Q: The target is a nucleotidyltransferase domain-containing protein from the Terrabacteria group: MDTYGLREEVTAFIVDQARECGIAKVVLFGSRASGRFSEKSDIDLAVYGASFDRYIGILDESCPTLLTFDFVDMSQEVGEGLRERIAQEGVVLYEVCEL

The starting minibinder is: NLRREVIKFMRKNPKDRPKLMRFLKKQAKKMPASEQELFLIEMRKYANSPDIKIVMARLMELHKLDNQ

The predicted pose of the binder on its target:
Amino acid sequence: MDTYGLREEVTAFIVDQARECGIAKVVLFGSRASGRFSEKSDIDLAVYGASFDRYIGILDESCPTLLTFDFVDMSQEVGEGLRERIAQEGVVLYEVCEL
Amino acid sequence: NLRREVIKFMRKNPKDRPKLMRFLKKQAKKMPASEQELFLIEMRKYANSPDIKIVMARLMELHKLDNQ
Repeated sequence: MDTYGLREEVTAFIVDQARECGIAKVVLFGSRASGRFSEKSDIDLAVYGASFDRYIGILDESCPTLLTFDFVDMSQEVGEGLRERIAQEGVVLYEVCEL
Repeated sequence: NLRREVIKFMRKNPKDRPKLMRFLKKQAKKMPASEQELFLIEMRKYANSPDIKIVMARLMELHKLDNQ
């Protein structure tokens, strides 16, 4: 699996906390998803569902990385260009199964 | 200057660990990895609250992990 320059424990933390917080979906986008990243590039995450503030707080405080996150709350109004970019280049890291 | 601004931010936000983590990571990113450890050590001297001390300790640990 492509790691997008992230250590496995970082990706696992992102996914595990999304599940624990009841997040509906998390999509990696931006330079890492498009393959145009450096080691220091931010982690751009589009986050779907309730509990956004709780989830991002946990990631900012406790994710085992010095890399910074750039979050987009997809439950709020999002510009059409940004929404399209996320849809076209995004990599789904986590999505809840409704069953 | 950078150090004064960082100290002011820590004093303004002494209990908000997520905000402190996010801010301090951004400030450390402005300097080479070789200078980041000294920056964190220096800022720890101005940690006046338990939460800031916790944040500074975590940042030091993460710096070691990211630079192994």

Where do they meet?

A: Binder helices 2 and 4 cover the target's acidic Asp60 and Glu61, on a helix, and the following loop through Pro64, Thr65 and Leu66. Target Arg7, Lys40 and Asp42 also take part. All structures and outcomes here are computed, with no measured affinities behind them.

Q: Binder Met21, in helix 2, rests against target Glu61. What does Met21 to Ala do?

A: Predicted binding is stronger, and this candidate becomes the working design. Alanine only grazes target Asp60 and Glu61, so the gain may come from reduced crowding.

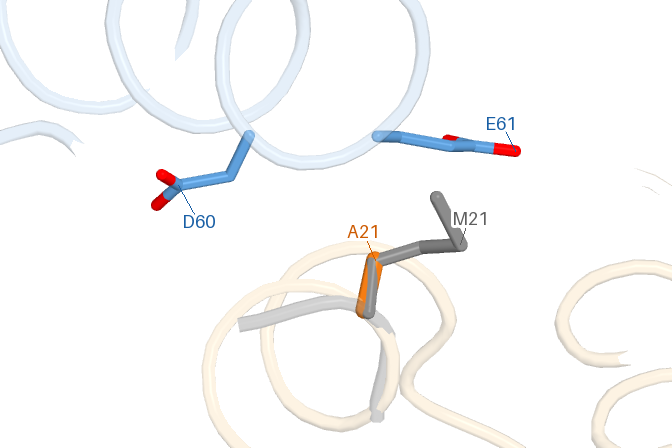
Met21 to Ala, with the old side chain gray, the new one orange, and target Asp60 and Glu61 blue. Throughout, dashed lines are the polar contacts of just the one model drawn; the text counts only contacts that most of the models share.

Q: Nearby, binder Lys25 hydrogen-bonds to the target backbone at Asp60 and Thr65 and lies against Leu66 and Thr68. What about Lys25 to Met?

A: The substitution is computed to be highly unfavorable, and no reliable pose emerges. Methionine has similar reach but lacks the ammonium group, whose hydrogen bonds probably anchor the helix.

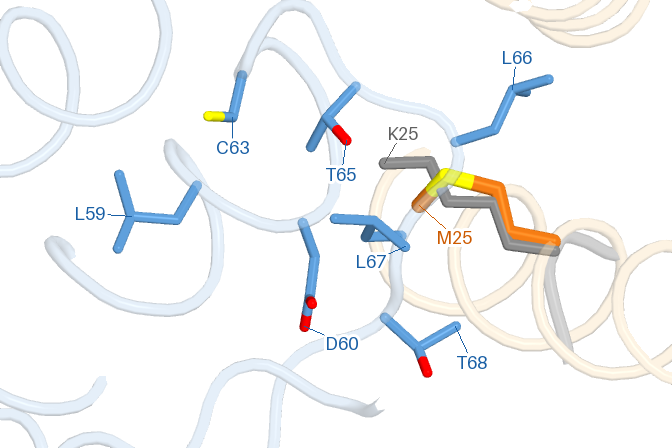
Lys25 to Met, overlaid on the earlier pose near target Asp60, Thr65, Leu66 and Thr68.

Q: Binder Arg22, also in helix 2, forms salt bridges with target Asp60 and Asp70 and hydrogen-bonds to Phe69's backbone. How does Arg22 to Pro fare?

A: Predicted binding is far weaker, with no dependable placement. Proline cannot supply those interactions and may also distort the helix.

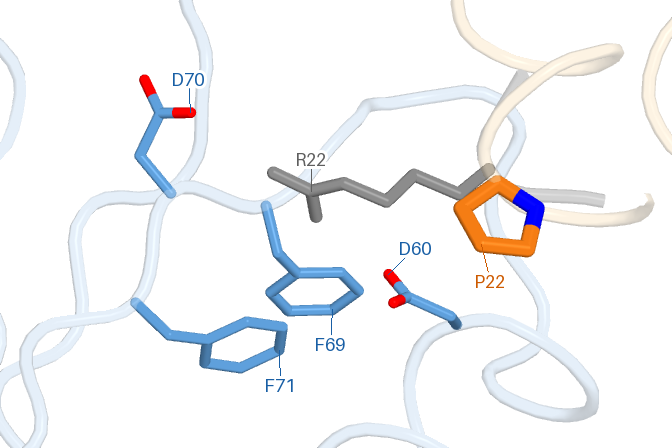
Arg22 to Pro, overlaid on the earlier pose near target Asp60, Phe69 and Asp70.

Q: Binder Pro32 sits in a loop without lasting target contact. And Pro32 to Asp?

A: This is computed to be favorable and is carried forward. Aspartate makes no lasting contact either, but binder Met31 gains a backbone hydrogen bond to target Lys40. Binder Lys29 loses its bond to that residue, and Arg22 its bridge to target Asp70. The loop may simply settle more comfortably.

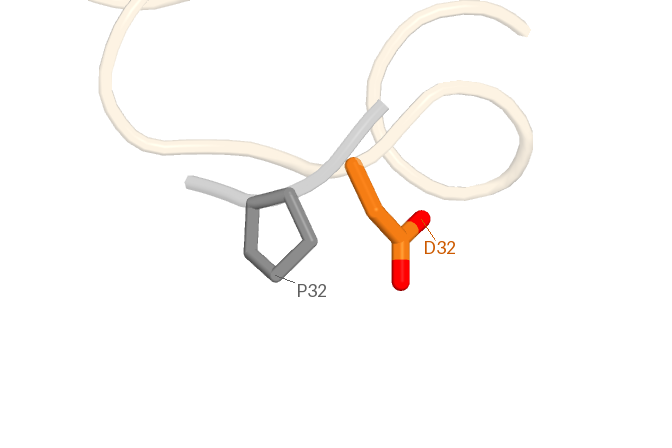
Pro32 to Asp in the binder.

Q: In helix 4, binder His63 brushes target Leu66. What happens with His63 to Tyr?

A: Predicted binding weakens. Tyrosine does pack against target Leu66, so the contacts leave the loss unexplained.

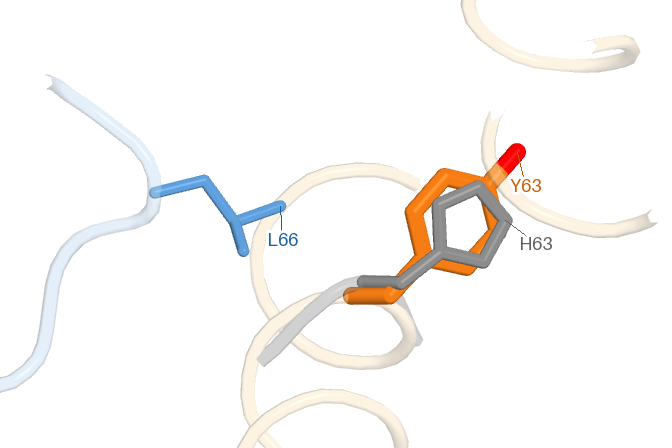
His63 to Tyr beside target Leu66.

Q: Binder Arg17, in helix 2, lies against target Glu61 and forms a salt bridge with it. What about Arg17 to Asn?

A: Much weaker binding is predicted. Asparagine holds no contact, the pose shifts, and binder Arg22 trades target Asp60 for Glu61. A short, neutral side chain probably cannot keep the helix aligned.

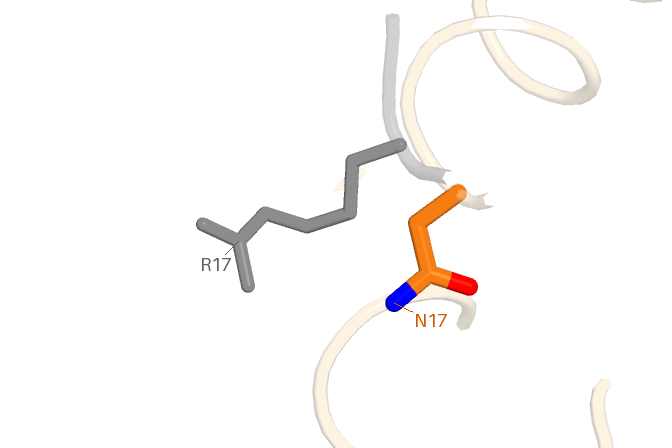
Arg17 to Asn, with the earlier binder overlaid on the new pose.

Q: Binder Arg22 now engages target Asp60 and the Phe69 backbone. What does Arg22 to Tyr give?

A: It is computed to be very unfavorable, and the pose is uncertain. Tyrosine suits a helix better than proline, which suggests that losing arginine's interactions is the shared problem.

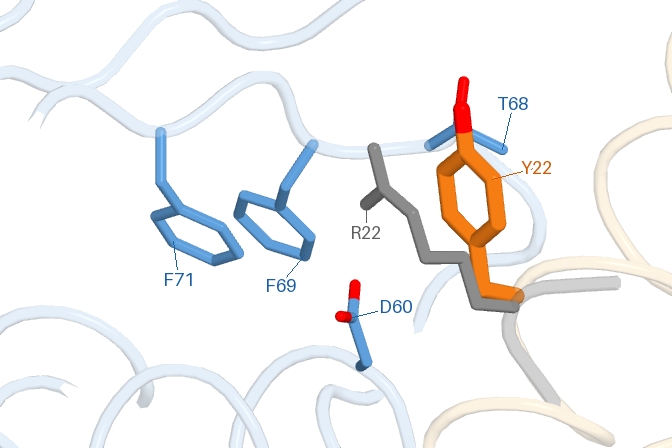
Arg22 to Tyr near target Asp60, Thr68, Phe69 and Phe71.

Q: And Arg22 to Lys, starting from those same contacts?

A: Predicted binding is again far weaker. Lysine pairs with target Glu61 instead, and binder Arg17 loses its hold there. Charge alone seems insufficient: arginine's branched guanidinium may be needed to engage an acid and a backbone together.

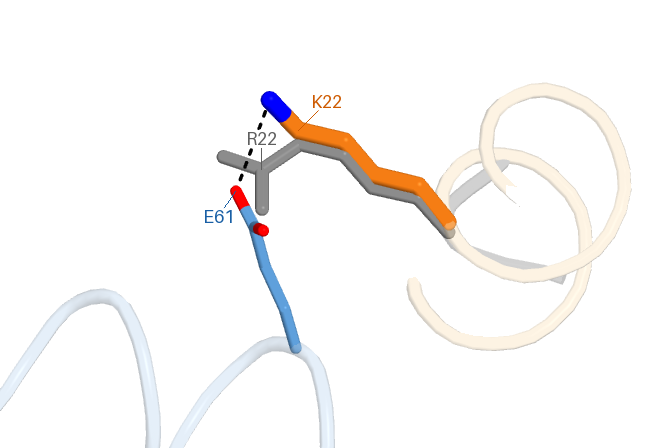
Arg22 to Lys near target Glu61, with the earlier binder overlaid on the new pose.

Q: Binder Pro18, in helix 2, nestles against target Gly57 and Glu61. How does Pro18 to Lys compare?

A: The computed effect is unfavorable. Lysine finds no steady partner, and the binder shifts, separating its Arg17 from target Glu61. Compact proline probably fits the target helix better.

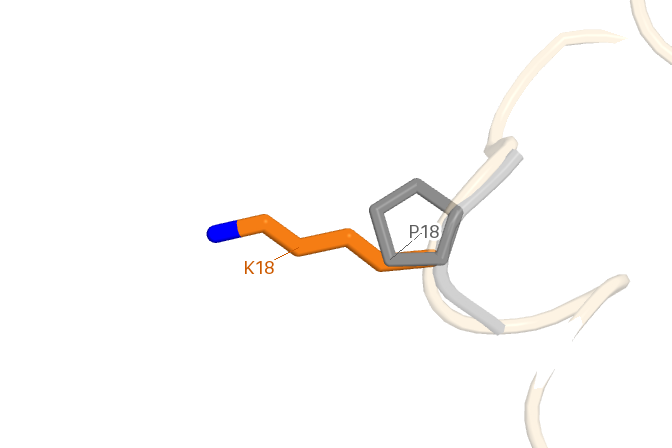
Pro18 to Lys, with the earlier binder overlaid on the new pose.

Q: Returning to the binder arginine paired with target Glu61, what does Arg17 to Glu do?

A: It weakens predicted binding. Glutamate makes no steady contact, and in the shifted pose binder Arg22 again leaves target Asp60 for Glu61. The missing salt bridge is the likely cause, though the contacts do not explain why charge reversal costs less than asparagine.

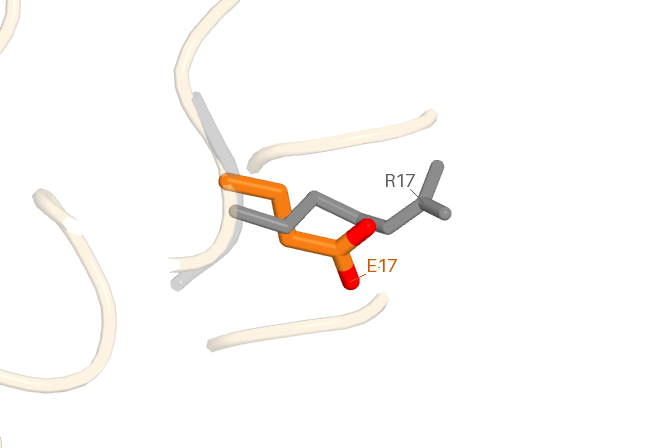
Arg17 to Glu, with the earlier binder overlaid on the new pose.

Q: Binder Lys25 still bonds to the target backbone at Asp60 and Thr65 and touches Leu66. What about Lys25 to Gly?

A: Binding is predicted to be weaker. Glycine scarcely reaches target Leu66, the pose moves, and binder Lys29 takes up a bond to target Asp60's backbone. That partial replacement might explain why glycine costs less than methionine.

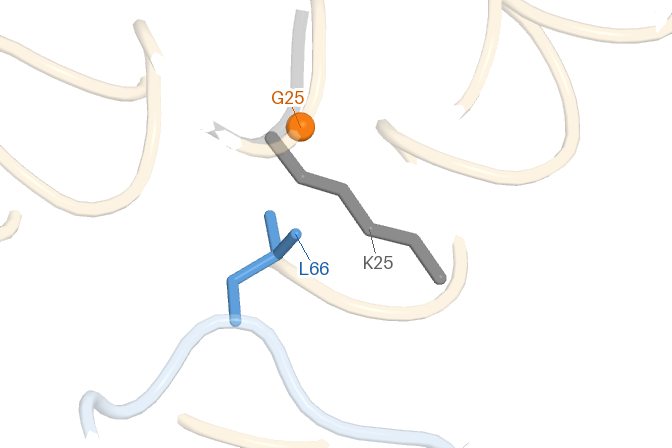
Lys25 to Gly near target Leu66, with the earlier binder overlaid on the new pose.

Q: Binder Arg17 offers target Glu61 both packing and charge. How does Arg17 to Met fare?

A: This candidate is computed to be strongly unfavorable. Methionine keeps no contact, the binder shifts, and its Arg22 loses target Asp60. All three replacements disturb the pose, suggesting that Arg17's salt bridge sets the alignment.

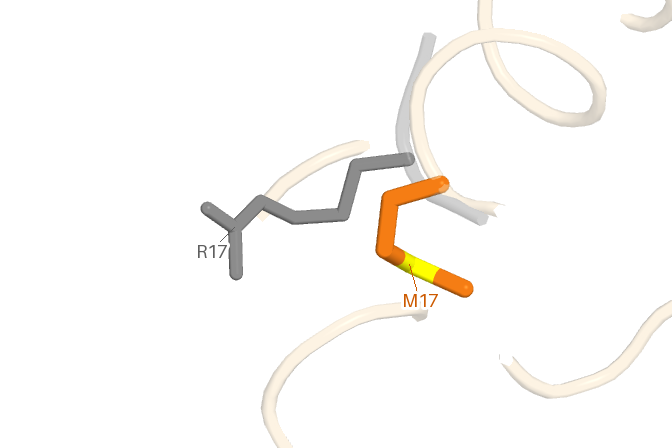
Arg17 to Met, with the earlier binder overlaid on the new pose.

Q: Binder Leu62, in helix 4, lies across target Pro64, Thr65 and Leu66. What follows from Leu62 to Ala?

A: Predicted binding is far stronger, and the substitution joins the working design. Alanine still touches target Pro64 and Thr65. Binder Gln36 now meets target Leu66, while binder Arg58 exchanges a bond to target Ser62's backbone for packing and a salt bridge with Glu61. The smaller side chain probably lets its neighbors seat more closely.

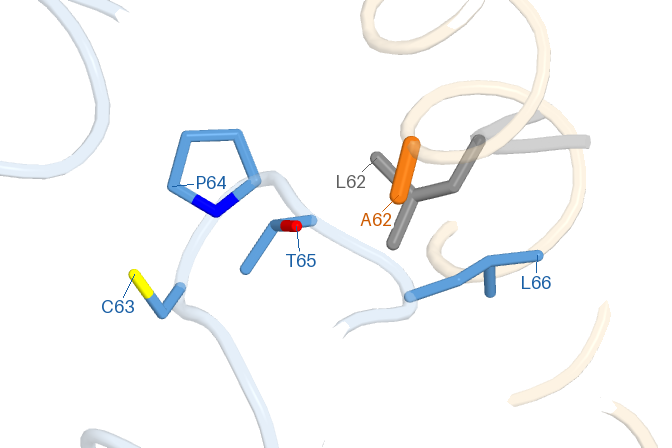
Leu62 to Ala beside target Pro64, Thr65 and Leu66.

Q: Binder Arg3, in helix 1, has no stable target contact. And Arg3 to Glu?

A: Predicted binding is essentially unchanged, so arginine stays. Glutamate also has no partner, and charge here seems to matter little.

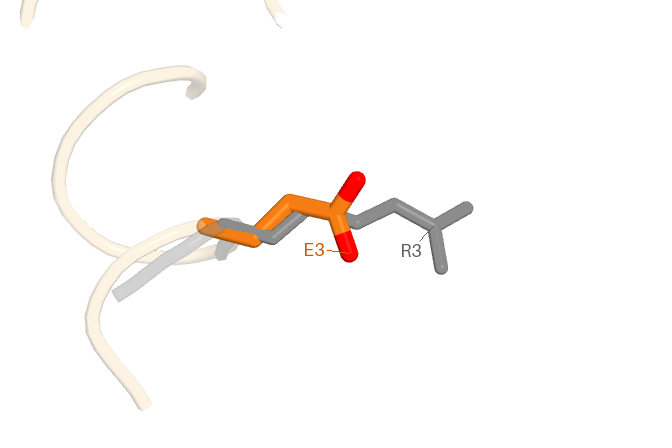
Arg3 to Glu in the binder.

Q: Binder Leu65, in helix 4, hydrogen-bonds through its backbone to target Arg7. What does Leu65 to Thr do?

A: It is computed to be unfavorable. Threonine touches target Arg7, but the hydrogen bond is gone. Its beta-branched side chain may disturb the end of the helix.

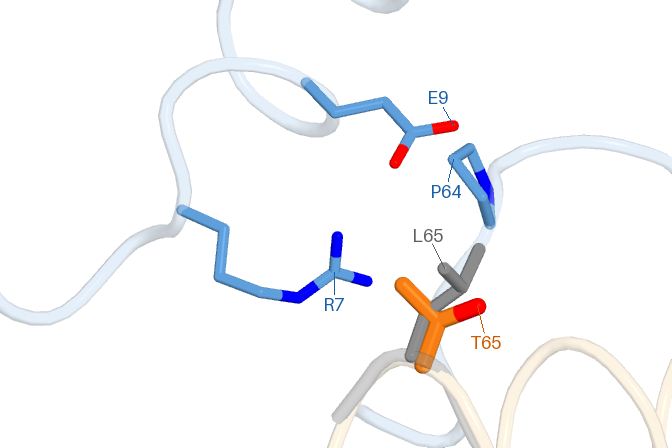
Leu65 to Thr near target Arg7, Glu9 and Pro64.

Q: Binder Lys29, in helix 2, forms a salt bridge with target Asp42. What about Lys29 to Ile?

A: The computed effect is about neutral, and lysine is retained. Isoleucine packs against target Lys40, Leu67 and Thr68, and its backbone bonds to Lys40. These contacts plausibly offset the lost bridge.

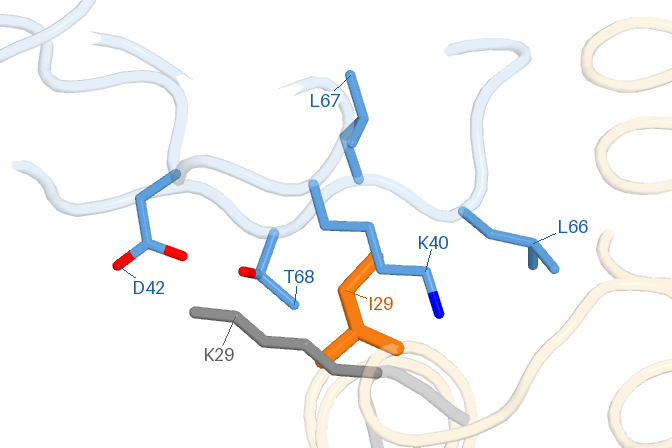
Lys29 to Ile near target Lys40, Asp42, Leu67 and Thr68.

Q: Binder Ala21 lightly touches target Asp60 and Glu61. How does Ala21 to Arg compare?

A: Predicted binding is much weaker. Arginine bonds to the target backbone at Asp60, Glu61 and Cys63, but binder Lys25 loses its bond to target Asp60, and binder Arg22 its packing there. As with methionine, bulk here may crowd more useful neighbors.

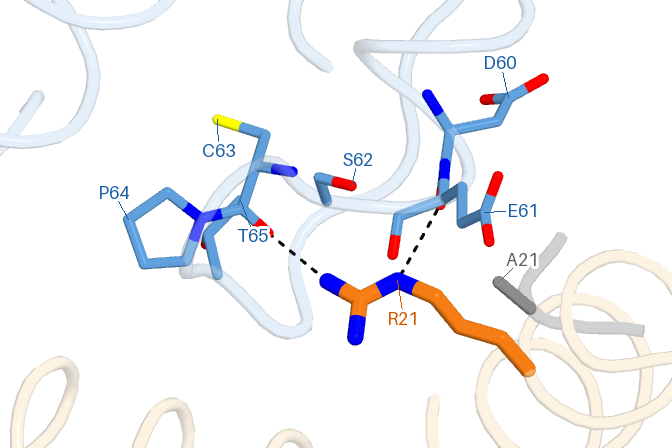
Ala21 to Arg near target Asp60, Glu61 and Cys63.

Q: Binder Leu59, in helix 4, sits against target Leu66. What happens with Leu59 to Tyr?

A: The substitution is computed to be highly unfavorable, leaving no trustworthy pose. The larger ring probably does not fit where the two leucines meet.

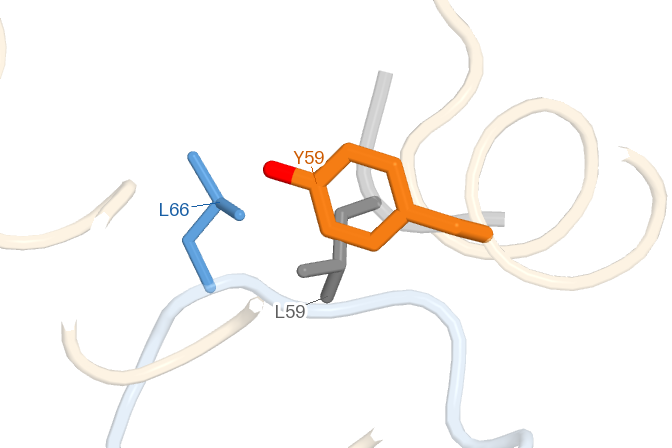
Binder Leu59 to Tyr beside target Leu66.

Q: Which candidate ranks highest overall?

A: It combines Met21 to Ala, Pro32 to Asp and Leu62 to Ala, with far stronger predicted binding than the start. Its sequence is: NLRREVIKFMRKNPKDRPKLARFLKKQAKKMDASEQELFLIEMRKYANSPDIKIVMARLMEAHKLDNQ

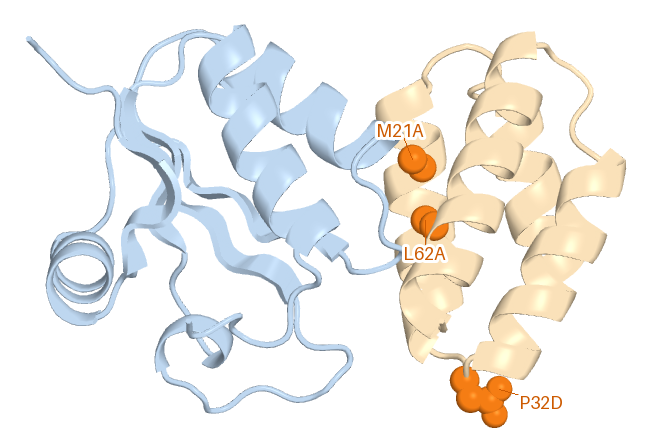
The final complex, with the target pale blue, the binder pale orange, and the substituted side chains as orange spheres.

Q: What does this target want from a binder?

A: The predictions favor precisely placed positive side chains on binder helix 2: Arg17 for target Glu61, Arg22 for target Asp60 and the Phe69 backbone, and Lys25 for the target backbone at Asp60 and Thr65. Around them, they favor a compact binder surface with Pro18, Ala21 and Ala62, plus Asp32 in the loop. On helix 4, Leu59 and His63 meet target Leu66, Arg58 pairs with target Glu61, and Leu65 and Asp66 hold target Arg7. Binder positions 3 and 29 tolerate the substitutions tried.

The predictions argue against replacing binder Arg17, Arg22 or Lys25, even with lysine at 22. They also disfavor larger side chains at binder positions 18, 21 and 62, tyrosine at 59 or 63, and threonine at 65.